# Fitting a nanobody to a Propionibacteriales toxin

A surface that mixes hydrocarbon with charge poses a double problem: a binder must cover the nonpolar patches without stripping water from polar groups it cannot pair with. The site on this Propionibacteriales toxin was such a surface, assembled from helices, strands and loops, and the binder was a 125-residue nanobody. All structures and changes in binding described here came from computation, not experiment.

Target sequence, possibly a single domain of the toxin: MFGSGVDPAGPTSYLGLVTEDPIVAPSALKHGLDEPEILHAYRNPVRIWHLGDGFTMIVGPNQSAIFLEIGYVDGDHVHVIVHAMRAREKFLR

Starting nanobody: QVQLVESGGGLVQAGGSLRLACIASGRSISSYNMAWFRQAPGKEREFVAAILASDGSPYYGESVKGRFTISRDNAKNTVYLQMNRLKPEDTAVYFCAAIEPPYSPGVPRSELGFWGQGTQVTVSS

Predicted complex (target, then binder):
């Protein structure tokens, strides 16, 4: 299944429009989270902050319903996840 | 765009129940993660519950787990929050929110999501 169809600025590839796998940088692994739980949270945000200079912070759950904070920057065609850890209590405001 | 309108708030005694509804217009909510937040006077806004678009999985804040239930009805473009065993500490304005999944880089940035105006819930002792 596809996502929301074609955005005005998005790529024209039908199968590539919904999601492309982000790159998980080594810095995102420093707090001991594994890549599948980071990606689950990335794909399922419940809060988003655009913090400037292309940096975005989100909060979303892993598969065990533990909230993670995920920070990413824009790459050429994919996001690069540079920060991931269990969400601190202040994140869901 | 998407407009969200909450309803179902009011006064209720401690131990009672309320059901909030968040009715969306403008777009289908089927592709959005939907959430409830609340804010009591003098406090920061607090996460209450969310329900994912991808698989319908619900998630709850620790203070409401076991007492509140989030559900969605995509056919009615509505999200519900069933609140049971209410406590005075649940007194707050409750806000509904719709959150888009991430898009690829190069998509114009938009708002953080869409929020309703809120509905007041007051729980008396």
């Amino acid at each position: 299944m596809f996502g929301s169809g074609v955005d005005p600025a998005g790529p024209t590839s039908y199968l590539g429009l919904v999601t492309e796998d982000p790159i998980v940088a080594p810095s995102a692994l420093k707090h001991g989270l594994d890549e599948p739980e980071i990606l689950h949270a990335y794909r399922n945000p419940v809060r988003i902050w655009h913090l400037g200079d292309g940096f975005t912070m989100i909060v979303g759950p892993n598969q065990s319903a533990i909230f993670l904070e995920i920070g990413y920057v824009d790459g050429d065609h994919v996001h690069v996840i540079v920060h991931a850890m269990r969400a601190r209590e202040k994140f869901l405001r | 765009q998407v407009q969200l309108v909450e309803s179902g708030g009011g006064l209720v005694q401690a131990g009672g129940s309320l059901r909030l509804a968040c009715i969306a217009s403008g777009r289908s909510i089927s592709s959005y993660n939907m959430a409830w937040f609340r804010q009591a006077p003098g406090k920061e806004r607090e996460f209450v519950a969310a329900i994912l678009a991808s698989d319908g999985s619900p998630y709850y804040g620790e203070s409401v787990k076991g007492r509140f239930t989030i559900s969605r009805d995509n056919a009615k473009n509505t999200v519900y929050l069933q609140m049971n065993r209410l406590k005075p500490e649940d007194t707050a304005v409750y806000f509904c929110a719709a959150i888009e999944p991430p898009y690829s880089p190069g998509v114009p940035r938009s708002e953080l999501g869409f929020w309703g105006q809120g509905t007041q819930v007051t729980v008396s002792s």

Residues are numbered sequentially along each chain, not by an antibody convention. Every mutation was made in the nanobody, on the best design so far.

## 1. E100->A

The starting design could not be placed reliably on the toxin, so E100, in CDR3, had no identifiable partner. With alanine there, predicted affinity rose sharply, and the mutation was kept. A100 only grazed the target's P45. The gain therefore probably came from removing a long, charged side chain that was costly to accommodate near this nonpolar ring.

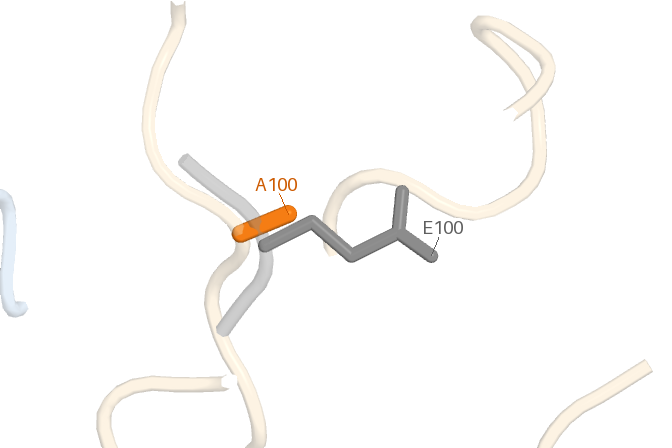
Close-up of E100->A, with the old side chain gray and the new one orange; target residues, blue in these views, lie too far away to be drawn. Each close-up shows one of several predicted models, with close polar atoms joined by dashes; the text counts only contacts that most of the models share.

## 2. G113->D

G113, late in CDR3, made only faint contact with the target's I48. Aspartate was predicted to strengthen binding and joined E100->A in the best design so far. D113 packed against I48 and hydrogen-bonded to the target's H50, while the binder's I99 lost its contact with I48. A side chain able to serve both a nonpolar and a polar neighbor plausibly accounted for the improvement.

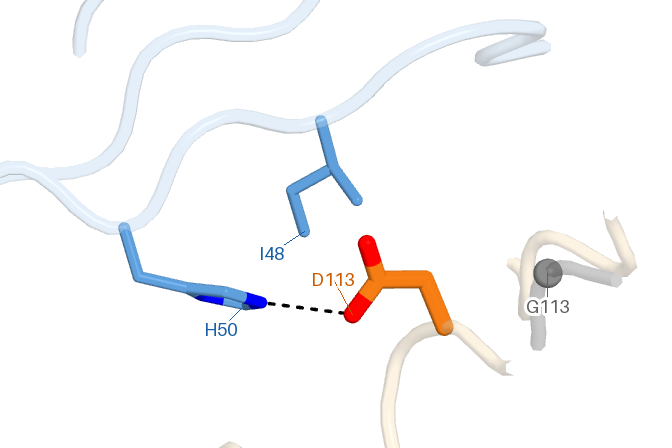
G113->D beside the target's I48 and H50.

## 3. Y59->W

In CDR2, Y59 lay against the target's P61, A65 and F67. The tryptophan variant underperformed in silico and was dropped. W59 touched the same residues, and the binder's Y103 gained contact with the target's T12, so the contacts did not explain the loss. The larger ring may have fitted this patch less comfortably.

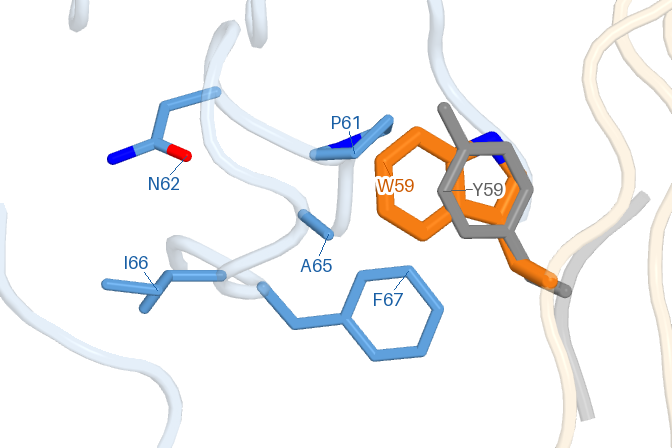
Y59->W with target residues including P61, A65 and F67.

## 4. A50->T/Y59->G

Both positions belonged to CDR2: A50 rested on the target's V46, and Y59 covered its P61, A65 and F67. Predicted affinity fell steeply, and the pair was rejected. T50 reached V46 and F67, G59 held no lasting contact, and the binder shifted, bringing its L52 onto P61. Losing the aromatic cover was a likely cost, though the threonine could also have contributed.

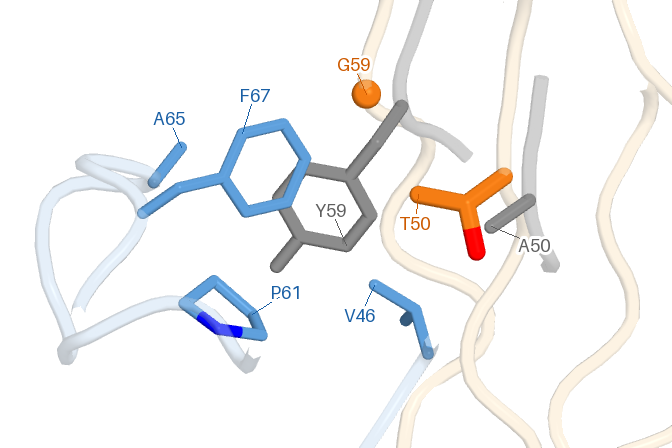
A50->T/Y59->G with the target's V46, P61, A65 and F67.

## 5. Y103->P

Y103 in CDR3 just brushed the target's T19. Proline was predicted to be tolerated, without a clear gain, and was not adopted. The backbone at P103 hydrogen-bonded to the target's H79, and the binder's R27 met the target's Y14, but the salt bridge from binder R109 to target D74 disappeared. The tyrosine ring seemed dispensable.

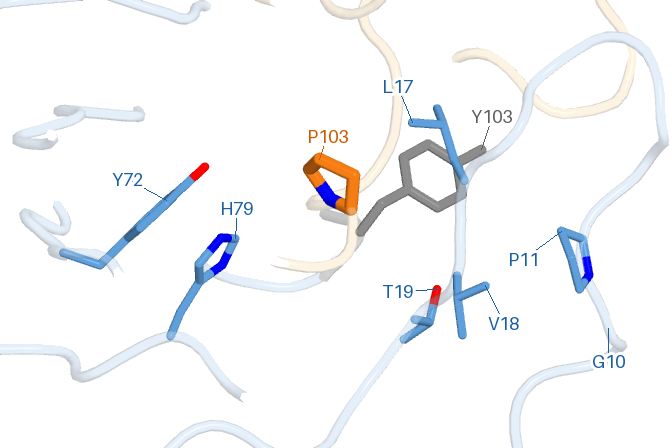
Y103->P among target residues including L17, T19 and H79.

## 6. P101->M/D113->N

Within CDR3, P101 lightly touched the target's R43 and P45, while D113 engaged its I48 and H50. The double mutant was expected to be a much weaker binder and was discarded. It bound in a different orientation in the model, with M101 on the target's E89 and L92 and N113 hydrogen-bonded to the backbone of target S64. Losing either proline's rigidity or aspartate's charge might have undermined the earlier arrangement.

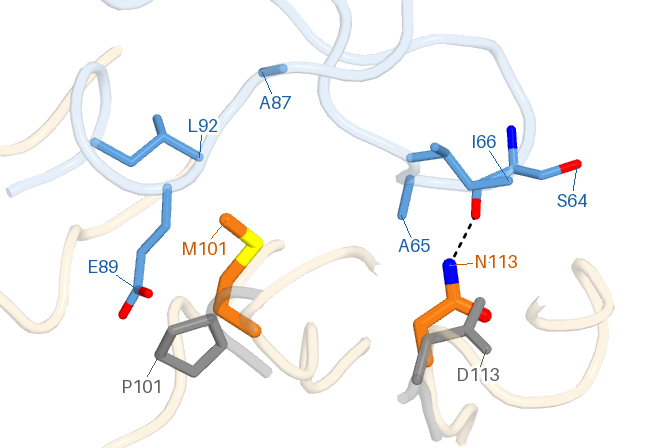
P101->M/D113->N near the target's S64, E89 and L92, with the old binder superimposed on the new pose.

## 7. P105->V

P105, in CDR3, had no persistent partner on the toxin. Valine left predicted affinity essentially unchanged, so proline stayed. V105 packed against the target's D74, H77 and V78, while the binder's R109 lost its salt bridge to D74. These changes may have offset each other, or both may have mattered little.

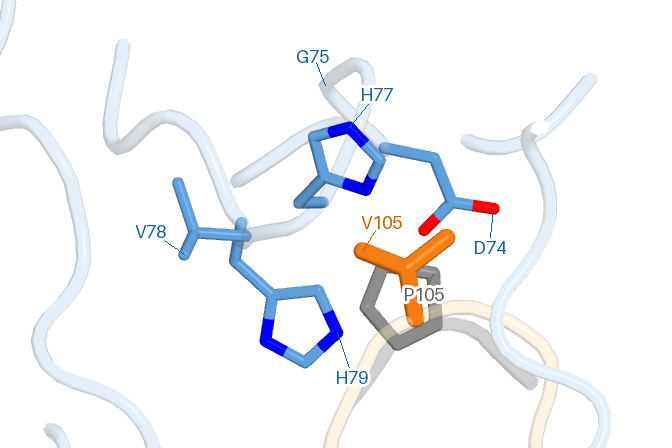
P105->V next to the target's D74, H77 and V78.

## 8. P102->K/S104->G

The CDR3 residue P102 sat against the target's Y42 and P45, and S104 skimmed its L17. Together the mutations were predicted to be highly damaging, and neither was kept. K102 and G104 made only glancing contact with the target's T19; the binder moved, and its L112 and D113 came off the target's I48. Exchanging proline for lysine and introducing glycine could each have loosened the loop.

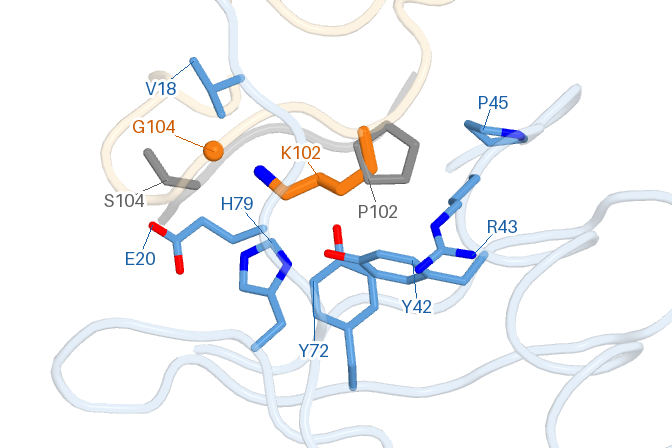
P102->K/S104->G with target residues including Y42, R43 and P45.

## 9. S31->L/A50->S

S31 in CDR1 made no consistent contact, whereas A50 in CDR2 packed against the target's V46. This variant underperformed badly in silico and was set aside. L31 found no partner, S50 still touched V46, and a shift brought the binder's I99 back onto the target's I48. The contacts offered no clear cause, although a hydroxyl beside valine or an exposed leucine could have been unfavorable.

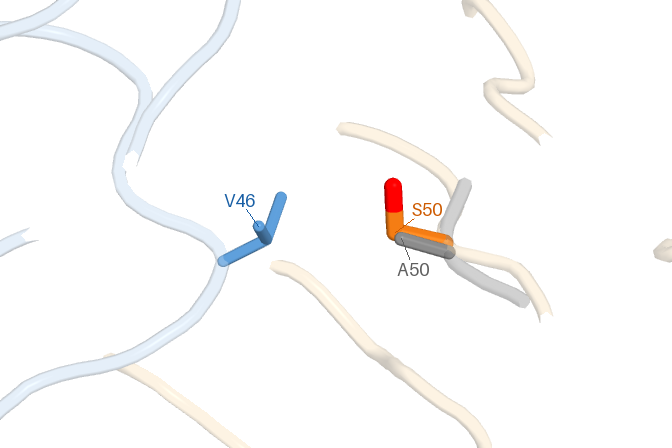
A50->S beside the target's V46.

## 10. A50->G/A100->F

A50 lay on the target's V46, and A100 at the margin of its P45. Changing both was predicted to weaken binding greatly, so the alanines remained. G50 lost contact, F100 reached the target's P11, and the binder's N33 stopped packing on P45. New contacts from binder F47 to V46 and from binder I99 to target I48 did not compensate. A gap at one position or excess bulk at the other could have been responsible.

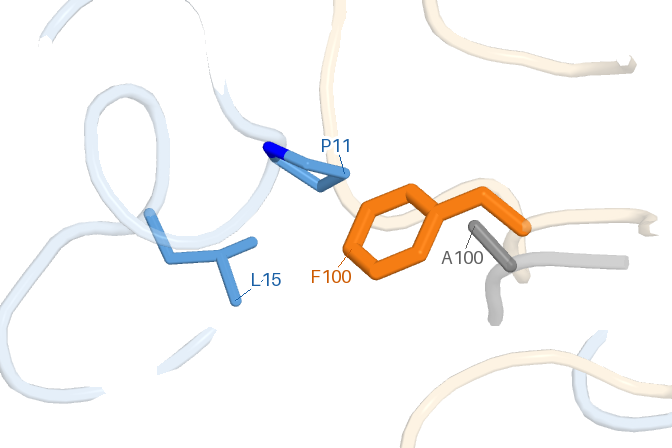
A100->F with the target's P11 and L15.

## 11. P105->T

This step returned to P105, which lacked a steady contact in the best design so far. Threonine was predicted to be neutral and was not retained. T105 met the target's L17, and the binder's R109 gained packing against the target's Y14. As with valine, added contact brought no evident benefit, suggesting a permissive position.

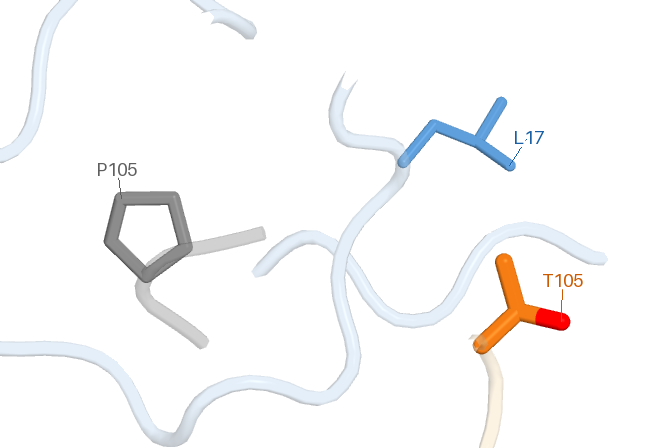
P105->T near the target's L17, with the old binder overlaid on the new pose.

## 12. Y103->R/R109->P

In CDR3, Y103 grazed the target's T19, while R109 hydrogen-bonded to its T56 and formed a salt bridge with its D74. Predicted affinity hardly moved, and the best design so far stood. In an adjusted pose, R103 packed against the target's V78 and H79, P109 brushed its H50, and the binder's I99 regained the target's I48. The polar contacts of R109 appeared replaceable, at least in this combination.

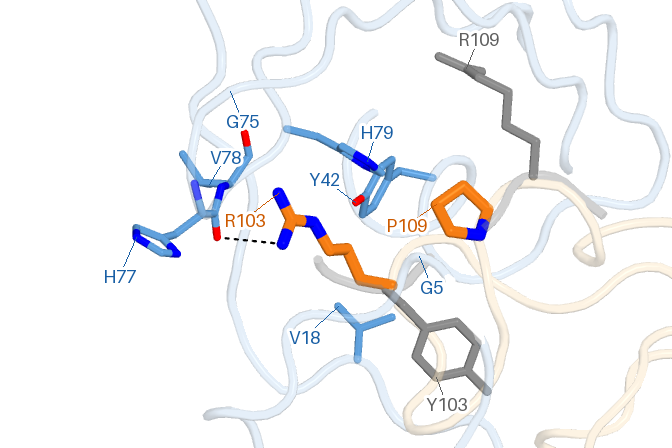
Y103->R/R109->P with target residues including H77, V78 and H79.

## 13. R27->Y/L112->Y

R27 in CDR1 had no regular partner, and L112 in CDR3 packed against the target's I48. With both tyrosines, predicted affinity fell drastically, and the variant was abandoned. No reliable complex emerged. A larger ring might have spoiled the leucine's fit against I48, but the two mutations were never separated.

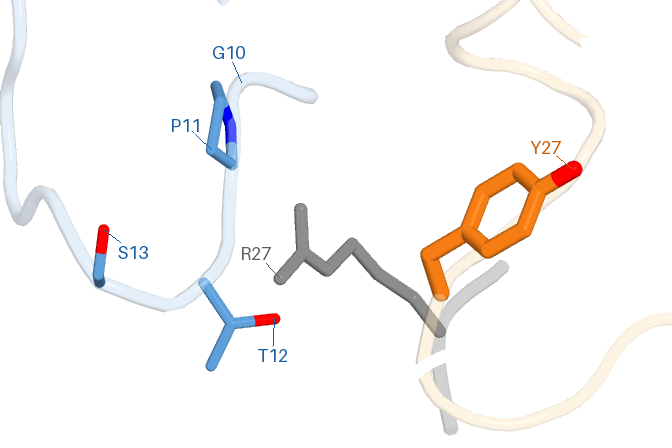
R27->Y near the target's G10, P11, T12 and S13, with the variant placed on the earlier design's pose.

## 14. N33->W/V107->Y

N33 in CDR1 both packed against the target's P45 and hydrogen-bonded to its backbone; V107 in CDR3 barely reached the target's L17. The pair was predicted to be severely damaging and went no further. The binder's position became uncertain. Tryptophan probably could not reproduce asparagine's compact hydrogen bond, though crowding by Y107 was also possible.

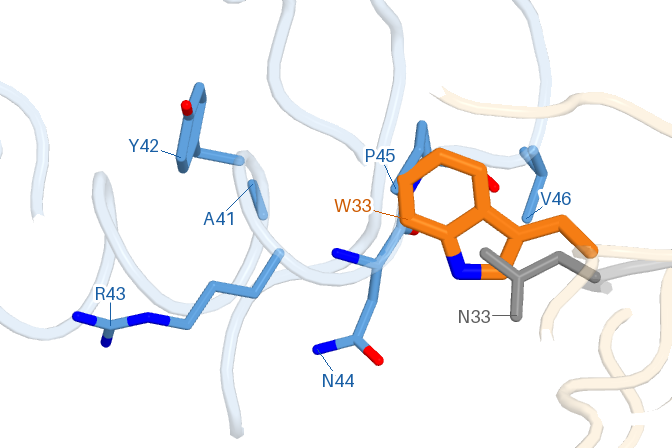
N33->W near the target's N44, P45 and V46, with the variant superimposed on the earlier design's pose.

## 15. Y103->A

Alanine replaced Y103, whose only contact was a light one with the target's T19. The variant performed about equally in silico and was not carried forward. Like proline, A103 formed a backbone hydrogen bond to the target's H79, while the bridge between binder R109 and target D74 was lost. Side-chain identity again seemed to matter little here.

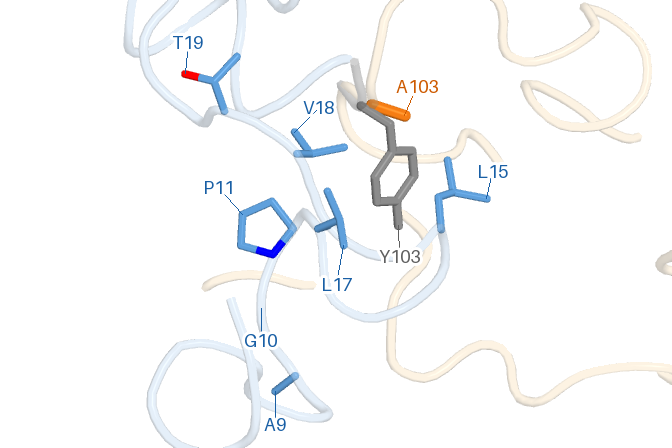
Y103->A among target residues including L15, L17 and T19.

## 16. P102->F

This time P102, seated against the target's Y42 and P45, was changed alone. Phenylalanine was predicted to weaken binding markedly and was rejected. With no dependable pose, its contacts could not be assigned. Its ring may have been too large, or the loop may have needed proline's backbone constraint.

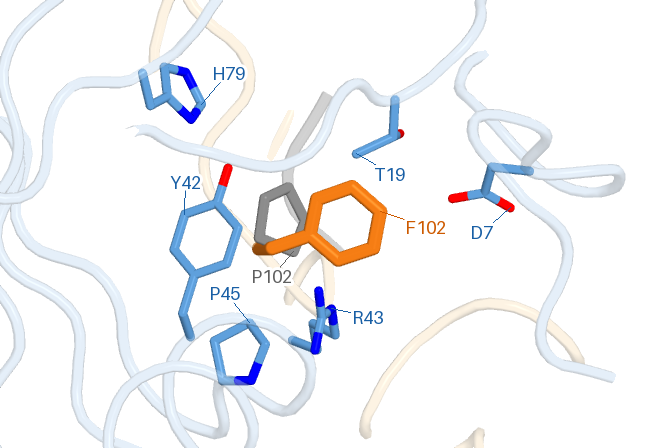
P102->F near the target's Y42, R43 and P45, with the variant overlaid on the earlier design's pose.

## 17. P102->L

Leucine offered an aliphatic alternative to P102 at the target's Y42 and P45. The result was expected to be a far weaker binder, and proline was retained. L102 packed against the target's T19 and R43 instead, and the binder's N33 lost its packing on P45. Together with the phenylalanine result, this suggested that hydrophobicity could not replace proline's compact, rigid shape.

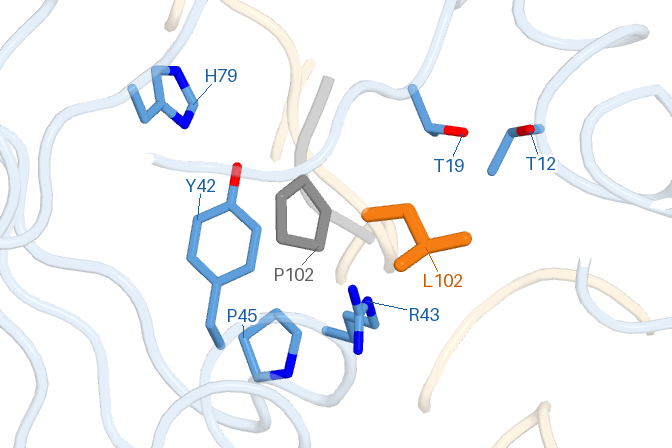
P102->L with target residues including T19, Y42, R43 and P45.

## 18. Y103->P/R109->K

Y103 skimmed the target's T19, and R109 made its polar contacts with the target's T56 and D74. The combination was predicted to be advantageous and became the best design so far. The binder shifted, and P103 formed the backbone hydrogen bond to the target's H79. K109 kept the bond to T56 and packed against the target's H50, without the salt bridge. Since Y103->P alone had been neutral, lysine probably contributed, by itself or in concert with the proline.

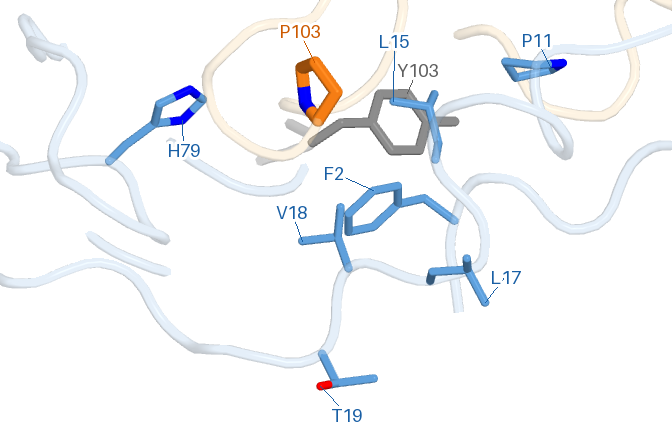
Y103->P with target residues including L17, T19 and H79.

## What the target wanted from a binder

The best design overall carried E100->A, G113->D, Y103->P and R109->K. It was expected to be a much stronger binder than the start, and its interface was modelled with confidence.

Final nanobody: QVQLVESGGGLVQAGGSLRLACIASGRSISSYNMAWFRQAPGKEREFVAAILASDGSPYYGESVKGRFTISRDNAKNTVYLQMNRLKPEDTAVYFCAAIAPPPSPGVPKSELDFWGQGTQVTVSS

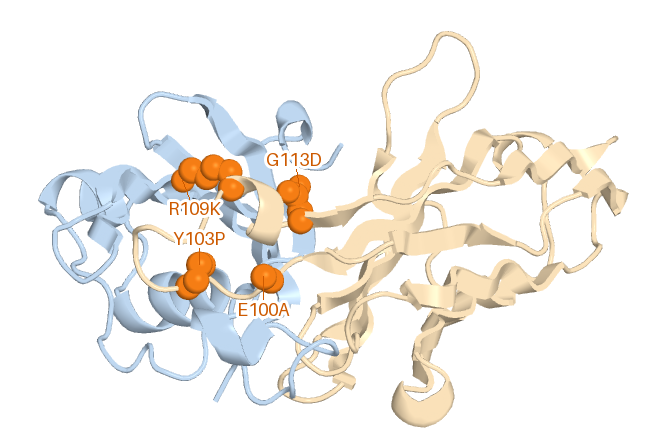
The whole final complex, with the target pale blue, the binder pale orange and side chains that differ from the start as orange spheres.

The predictions favored a close fit along the target's Y42 to H50 stretch. The binder's P102 covered Y42, R43 and P45, its N33 bonded to the P45 backbone, and its A50 and I99 met V46. Binder L112 and D113 lay on the target's I48 and engaged H50, with K109 bridging H50 and T56. On the target's P61, A65 and F67 patch, tyrosine at binder position 59 was preferred to tryptophan.

Other contacts were modelled but never probed by mutation. The binder's L52 and S54 met the target's N44. In the framework, F37 and W115 packed on the target's R47, F47 met its F67 and L92, and E44 formed a salt bridge with its R93. Binder R45 sat near the like charge of target R47, a possible liability.

The clearest preferences were for a small, uncharged residue at binder position 100, proline at 102 and aspartate over glycine at 113, with further benefit from P103 and K109 together. Positions 103 and 105 tolerated variety, and the salt bridge to the target's D74 appeared optional. The predictions argued against glutamate at 100 and larger side chains at 59 or 102. They also counseled caution in altering N33, A50, P101 or L112, although these were changed only in pairs. On this surface, an added contact was no assurance of higher predicted affinity.